Lessons from mutating a minibinder against a DUF302 protein

The starting design was an 83-residue minibinder directed at a DUF302 domain-containing protein from Deinococcus. All structures and binding effects described here came from computation, not measurement.

Target sequence: MTDFALKRTVEADVDAVLERLKTALLAEGLGVLYSLEFSDIIAEKTGHQLPNRVVGFGVCSPDLARQALEFDPSIAALLPCGAFVIGTQNGTEVGFLDPALALGLTGNEALGPLGDQAKTMFQRVLAAV

Starting binder sequence: SSFRFEAEPFVVDFRRRRFTPKGGISPRKARLFQRLLRNPPDRVAVVEAVLAAGDPSDDELHAALAFGAAIRYYNLFYADDDR

Modelled complex:
């Protein structure tokens, strides 16, 4: 299985990592478009409690999104880029869907540089959490 | 209870069919989002409609992407509760 996520484990609790992640995203000019407490939603809708707290959210660079959508509006199916924070027994895992892999699903090699640019940006965010 | 999705550029209430911009969205694009809310399309169609209505600002592009996400998660988790 191809590893689809850029991720890092941080020795802090989920709420501390969420605050540090918001700060790191803003420093890169990235916006958080929405946030969902997936573990809470699943418990509410199904009665099943996931073993870990799972927060999912979408992040966006408007400049990178505009460039991607200029190739093909159907790339909107891959946007906004997914991000996650997961509380585990070993610390808090924070990560992003690898945007180079995501854009690679299009089969359009012209998107390679854009995917690499987004990947580098997310790697800087992860290093700063 | 109905799902209310709050994003940076807007709030949407799917039960009341109400789109409320927070700023950065032109009146023309806000009316477009309100019209789309009557029968919400998929996220590709949202982006196509926003592009067809004129060159969107960065805030309007964010709104299109966030609105598409709101529709997706409403449909995934809440739409059957409202039907």

The binder lay against the target mainly through its second and third helices. On helix 2, Arg43, Val44, Val47, Glu48 and Leu51 covered target Leu69, Pro73, Ser74, Ala76 and Ala77. Binder Asp55, Pro56 and Asp58 gathered around target Arg66. Helix 3 continued past the target's Leu33–Leu36 strand and ended with Asp81 paired to target Lys45. Binder Phe5, on the first strand, rested on target Tyr34.

Each design added mutations to the parent, the best binder up to that point.

1. For R43A, L61I and Y78F, predicted binding was about as strong as the parent's. Ala43 gave up the arginine's hydrogen bond to the backbone of target Ala77, and Ile61 only grazed Ala65 and Arg66, where leucine had packed. Phe78 kept target Lys45 and added Ile41, while binder Glu8 gained a backbone hydrogen bond with target Leu33. Gains may have offset losses, and the parent was retained.

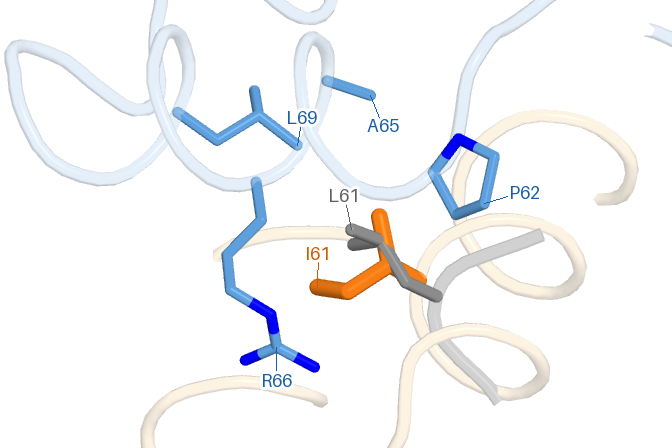
L61I beside target Pro62, Ala65, Arg66 and Leu69, with the old side chain gray, the new one orange and target residues blue. Each close-up shows one of several predicted models, with close polar atoms joined by dashes; the text follows the consensus of the predictions, so the two can differ.

2. Computationally, the binder carrying E8S, L51I and A66P compared unfavorably with the parent. No reliable binding mode emerged. Binder Leu51 had rested on target Pro73, whereas Glu8 and Ala66 had only brushed the region around Leu33. Proline lacks the amide hydrogen a helix needs, so A66P may have distorted helix 3.

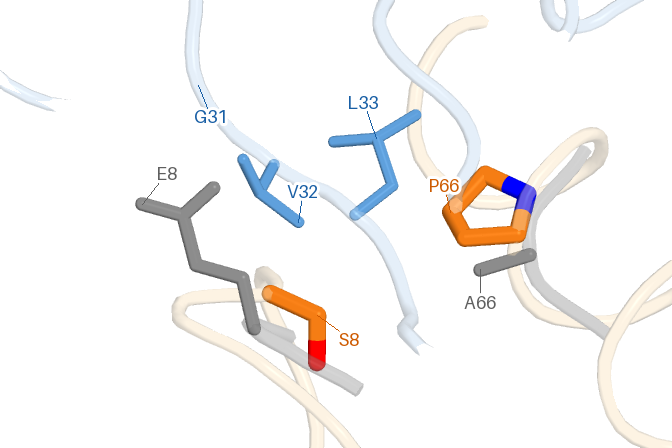
E8S and A66P near target Gly31, Val32 and Leu33.

3. With V11P, P41E and A69Q in place, predicted binding fell sharply. The binder could not be placed with confidence. Of the replaced residues, only Ala69 had steadily touched the target, at Tyr34. Putting proline into strand 2 or removing it from a loop could have disturbed the binder's fold.

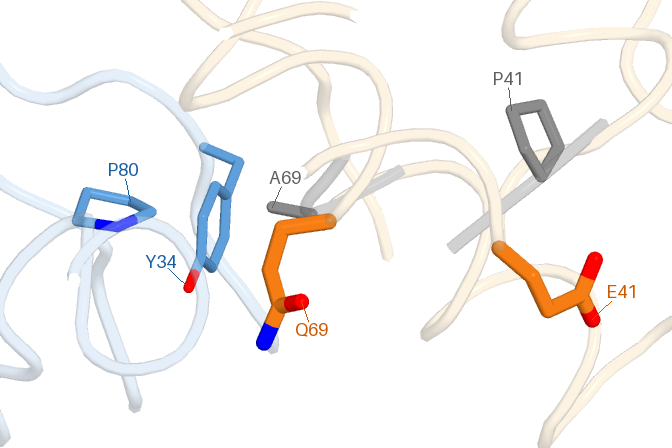
A69Q and P41E, shown with target Tyr34 and Pro80.

4. The A7Q, D58G and A69P variant's computed affinity decreased greatly. Its position on the target was uncertain. Binder Ala7 had hardly met target Leu33, but Asp58 had packed on Pro62 and formed a salt bridge with Arg66, which glycine cannot do. Glycine and proline, the latter at the contact with target Tyr34, probably also destabilized helix 3.

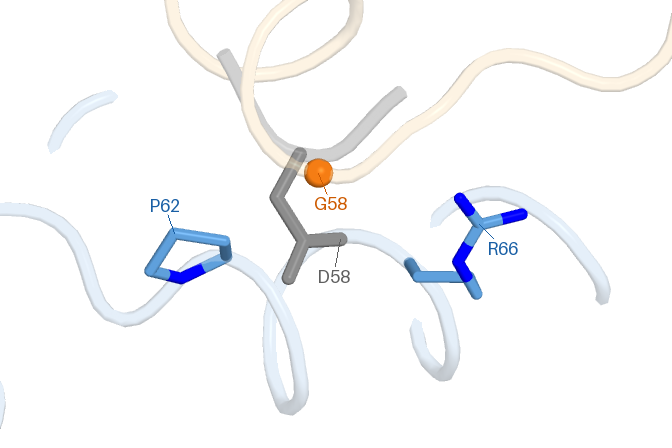
D58G beside target Pro62 and Arg66.

5. The E6D, L51F and A66K mutations were together roughly neutral for predicted affinity. Binder Asp6 lost a faint contact with target Leu33, while the longer Lys66 packed against it. Phe51 left target Pro73 and just reached Leu69. The binder shifted, shedding packing on target Phe38, Pro62 and Ala76, and the parent stayed.

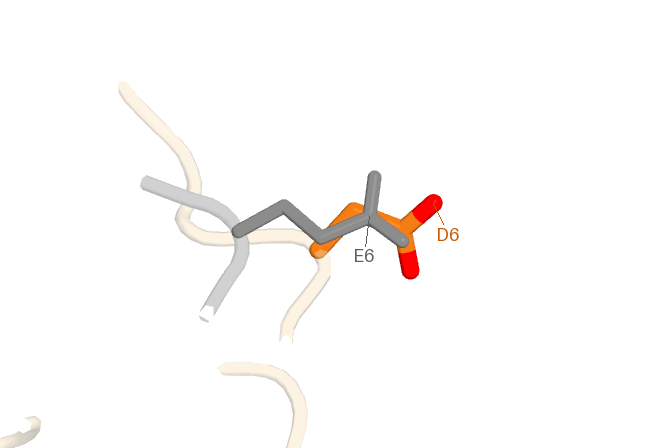
E6D, with no target residue near enough to be drawn.

6. The A69R, Y78L and D81F variant was predicted to bind far less strongly than the parent. No dependable complex resulted. Arginine put a long, charged chain where alanine had met target Tyr34. Binder Tyr78 and Asp81 had both engaged target Lys45, and phenylalanine could not replace the salt bridge.

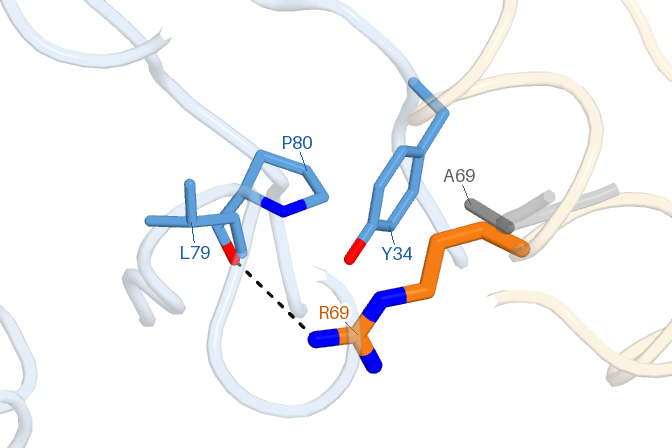
A69R near target Tyr34, Leu79 and Pro80.

7. Computationally, the binder carrying V12A, A69Q and Y73V bound better than the parent, and it became the new parent. Position 12 stayed off the interface. Gln69 packed on target Tyr34, and the smaller Val73 kept Leu36 but released Tyr34 and Phe38. Binder Glu8 gained a backbone hydrogen bond with target Leu33, and Leu61 moved from target Ala65 to Pro62, while helix 2 lost some packing. A69Q had fared badly in design 3, so its companions evidently mattered; perhaps removing the tyrosine made room for glutamine.

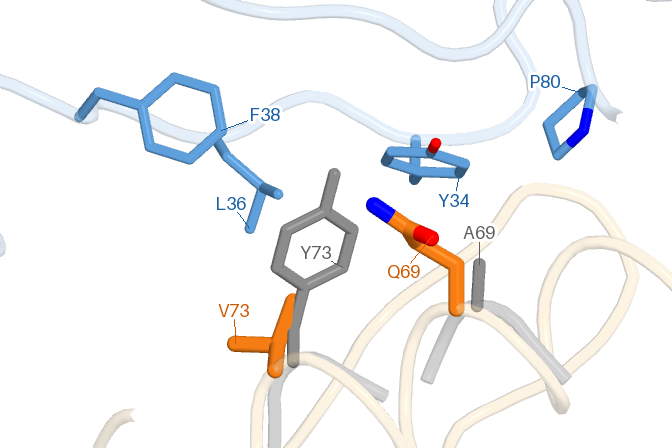
Y73V and A69Q with target Tyr34, Leu36, Phe38 and Pro80.

8. With R35D, P56F and H62L in place, modelled binding dropped steeply. No trustworthy arrangement was found. Binder Arg35 had made no steady target contact, and His62 had packed on target Leu33, Cys60 and Pro62. Binder Pro56 had hydrogen-bonded through its backbone to target Arg66, and replacing its rigid ring may have reshaped that loop.

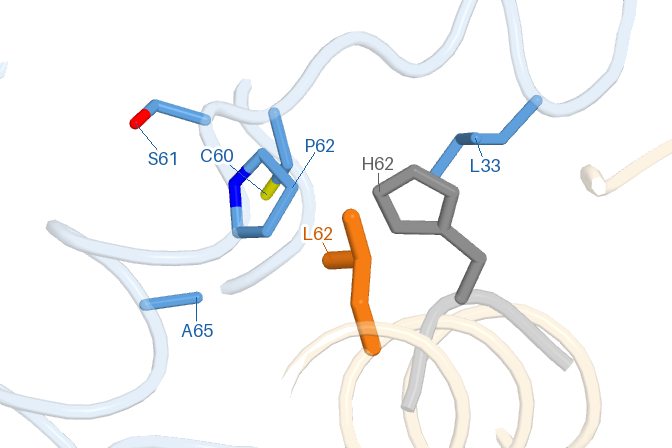
H62L among target Leu33, Cys60, Ser61, Pro62 and Ala65.

9. The E8R, P56F and H62L variant's predicted affinity decreased markedly. Again the binder had no clear placement. Glu8 had bonded to target Leu33 through its backbone, which arginine could in principle also do. Suspicion fell on the mutations shared with design 8, although neither had been tested alone.

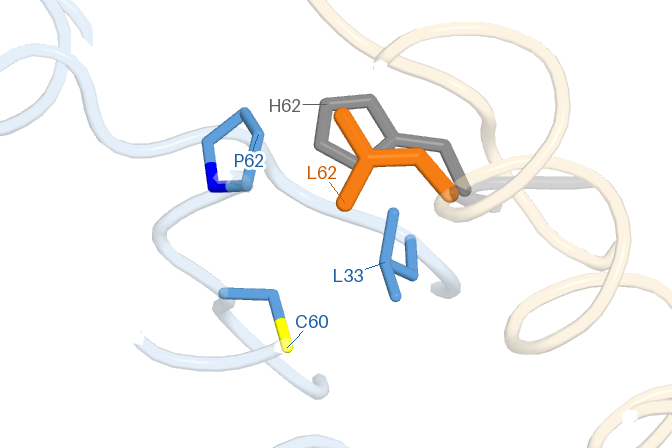
H62L beside target Leu33, Cys60 and Pro62.

10. The E6M, E8I and Y78E mutations greatly reduced computed affinity. The complex was poorly defined. Binder Glu6 had only skimmed target Tyr34, and Glu8 had supplied the backbone bond to Leu33. Glutamate at 78 might have paired with target Lys45, but it lacked the ring that had packed there.

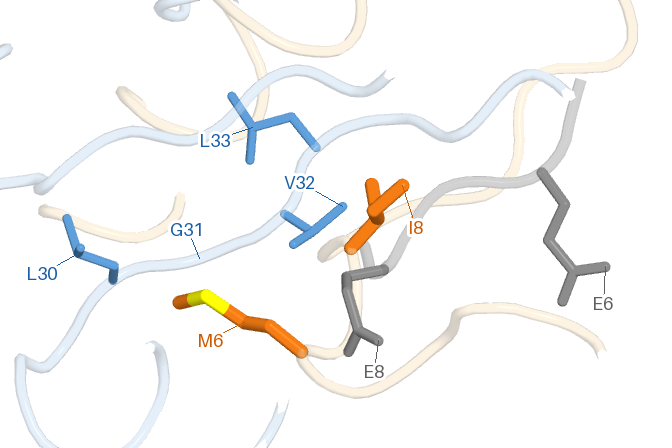
E8I and E6M near target Leu30, Gly31, Val32 and Leu33.

11. The E8M, V44Y and A66F variant was expected to bind much less strongly than the parent. It found no convincing position. Binder Val44 had fitted against the small target residues Ser74, Ala76 and Ala77, and Ala66 had lightly touched Tyr34. Aromatic rings may have crowded either site, and position 8, bonded to target Leu33, had changed too.

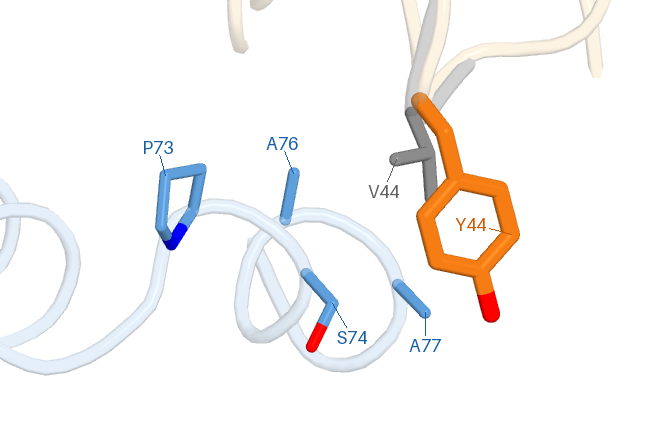
V44Y facing target Pro73, Ser74, Ala76 and Ala77.

12. Computationally, the binder carrying E6D, E60D and H62L compared very poorly with the parent. Its placement was unreliable. Only His62 had made substantial target contacts, and E6D had been tolerated in design 5. Aspartate at 60 suits a helix less well than glutamate, but the contacts did not identify the cause.

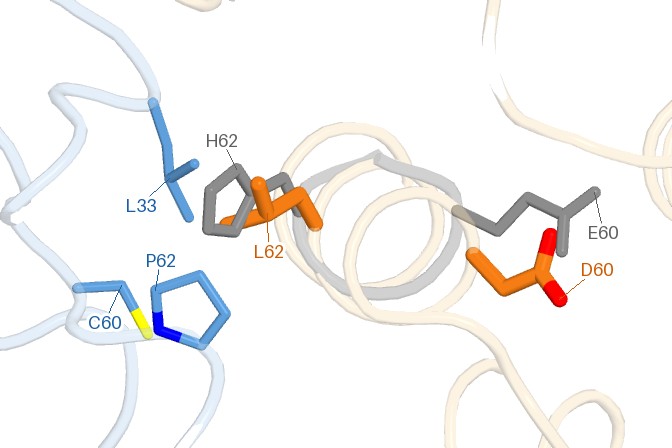
H62L and E60D, shown with target Leu33, Cys60 and Pro62.

13. With A7M, L65F and Y78Q in place, predicted binding fell a long way. No binding mode stood out. Larger side chains replaced binder Ala7, close to target Leu33 and Tyr34, and Leu65, packed on target Leu79, so crowding was plausible. Gln78 also removed the ring lying against target Lys45.

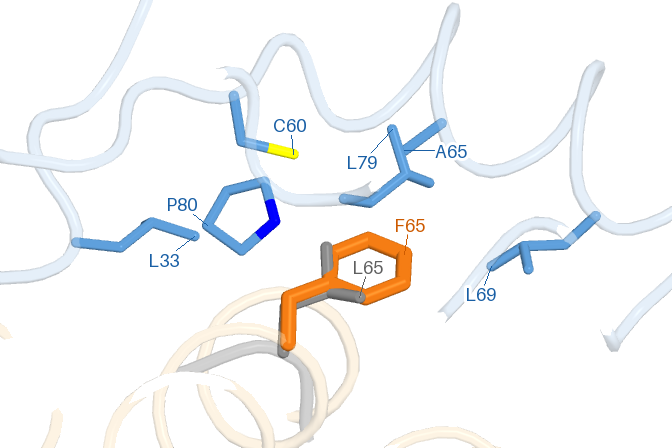
L65F among target Leu33, Cys60, Ala65, Leu69, Leu79 and Pro80.

14. The D55G, Q69L and F77H variant's modelled affinity decreased severely. Its orientation was unresolved. Glycine removed an acid near target Arg66, leucine removed the amide beside Tyr34, and histidine made the contact with Ile41 more polar. Any of these could have contributed.

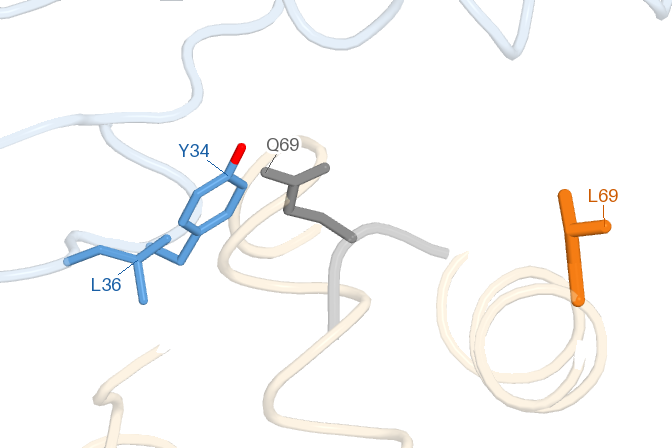
Q69L near target Tyr34 and Leu36, with the variant laid onto the parent's pose.

15. The E8R, P9Y and H62L mutations greatly enhanced predicted affinity, and this design became the parent. Arg8 kept the backbone bond to target Leu33 and now packed on it too, while Tyr9 just reached it. Leu62 met target Leu33, Cys60 and Pro62 as histidine had, plausibly suiting this nonpolar patch better. Binder Phe5 gained target Leu36 and Val47 gained Pro73, while Leu61 returned from Pro62 to Ala65 and Val44 lost Ala77. Design 9 differed only in having P56F instead of P9Y, so keeping Pro56, gaining Tyr9, or both made the difference.

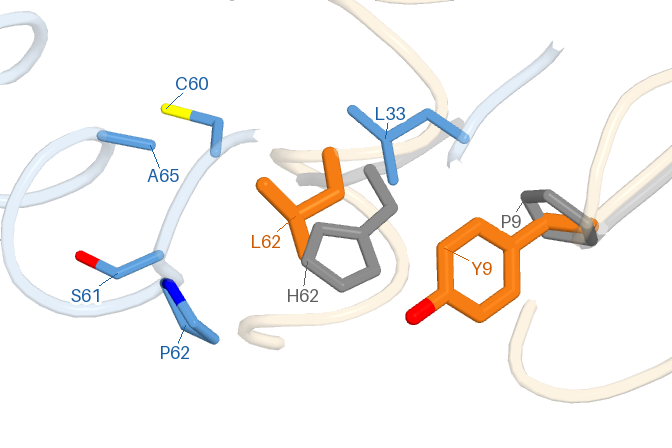
H62L and P9Y with target Leu33, Cys60, Ser61, Pro62 and Ala65.

16. The R8L, A66K and D81E variant was predicted to bind far more weakly than the parent. No secure placement remained. Leucine replaced the arginine packed on target Leu33, and glutamate lengthened the acid paired with Lys45. Lysine added bulk near target Leu33 and Tyr34, though design 5 had tolerated it. The cause remained open.

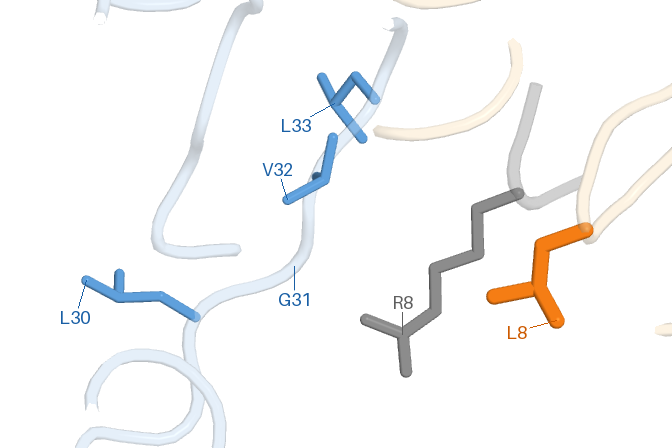
R8L near target Leu30, Gly31, Val32 and Leu33.

Design 15 was the best overall, with a confidently modelled interface and far stronger predicted binding than the start. It carried V12A, A69Q and Y73V from design 7, together with E8R, P9Y and H62L.

Final binder sequence: SSFRFEARYFVADFRRRRFTPKGGISPRKARLFQRLLRNPPDRVAVVEAVLAAGDPSDDELLAALAFGQAIRVYNLFYADDDR

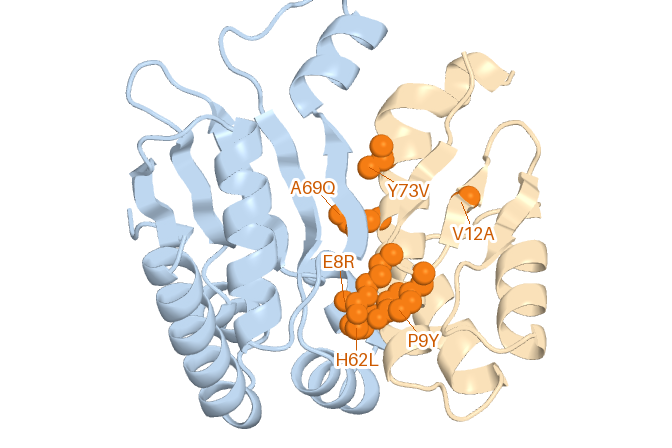
The final complex, with the target pale blue, the binder pale orange and side chains that differ from the start as orange spheres.

The predictions favored a largely nonpolar interface with polar anchors, although no mutation was tested alone. At its center, binder Leu61, Leu62 and Leu65 covered the surface formed by target Leu33, Cys60, Pro62, Ala65, Leu69 and Leu79. Compact Val44 and Val47, with Leu51, fitted around target Pro73, Ser74 and Ala76. Along the target's strand, binder Arg8 bonded to and packed on Leu33, Phe5 lay on Tyr34 and Leu36, and Gln69, accompanied by a small residue at 73, hydrogen-bonded to Tyr34.

The favored designs also answered the target's positive charges: binder Asp55 and Asp58, flanking Pro56, paired with Arg66, and Asp81 paired with Lys45. Aromatic rings at binder positions 77 and 78 covered target Ile41 and Lys45. Further acids near target Arg66 would call for caution, because target Asp63 and Glu70 lay close by.

The predictions argued against new proline or glycine in helix 3, large rings at binder positions 44, 65 and 66, replacing Pro56, and losing the ring at 78. These warnings came from combined mutations, and A69Q and H62L showed that a mutation found in a poorly ranked design could still belong in the best one.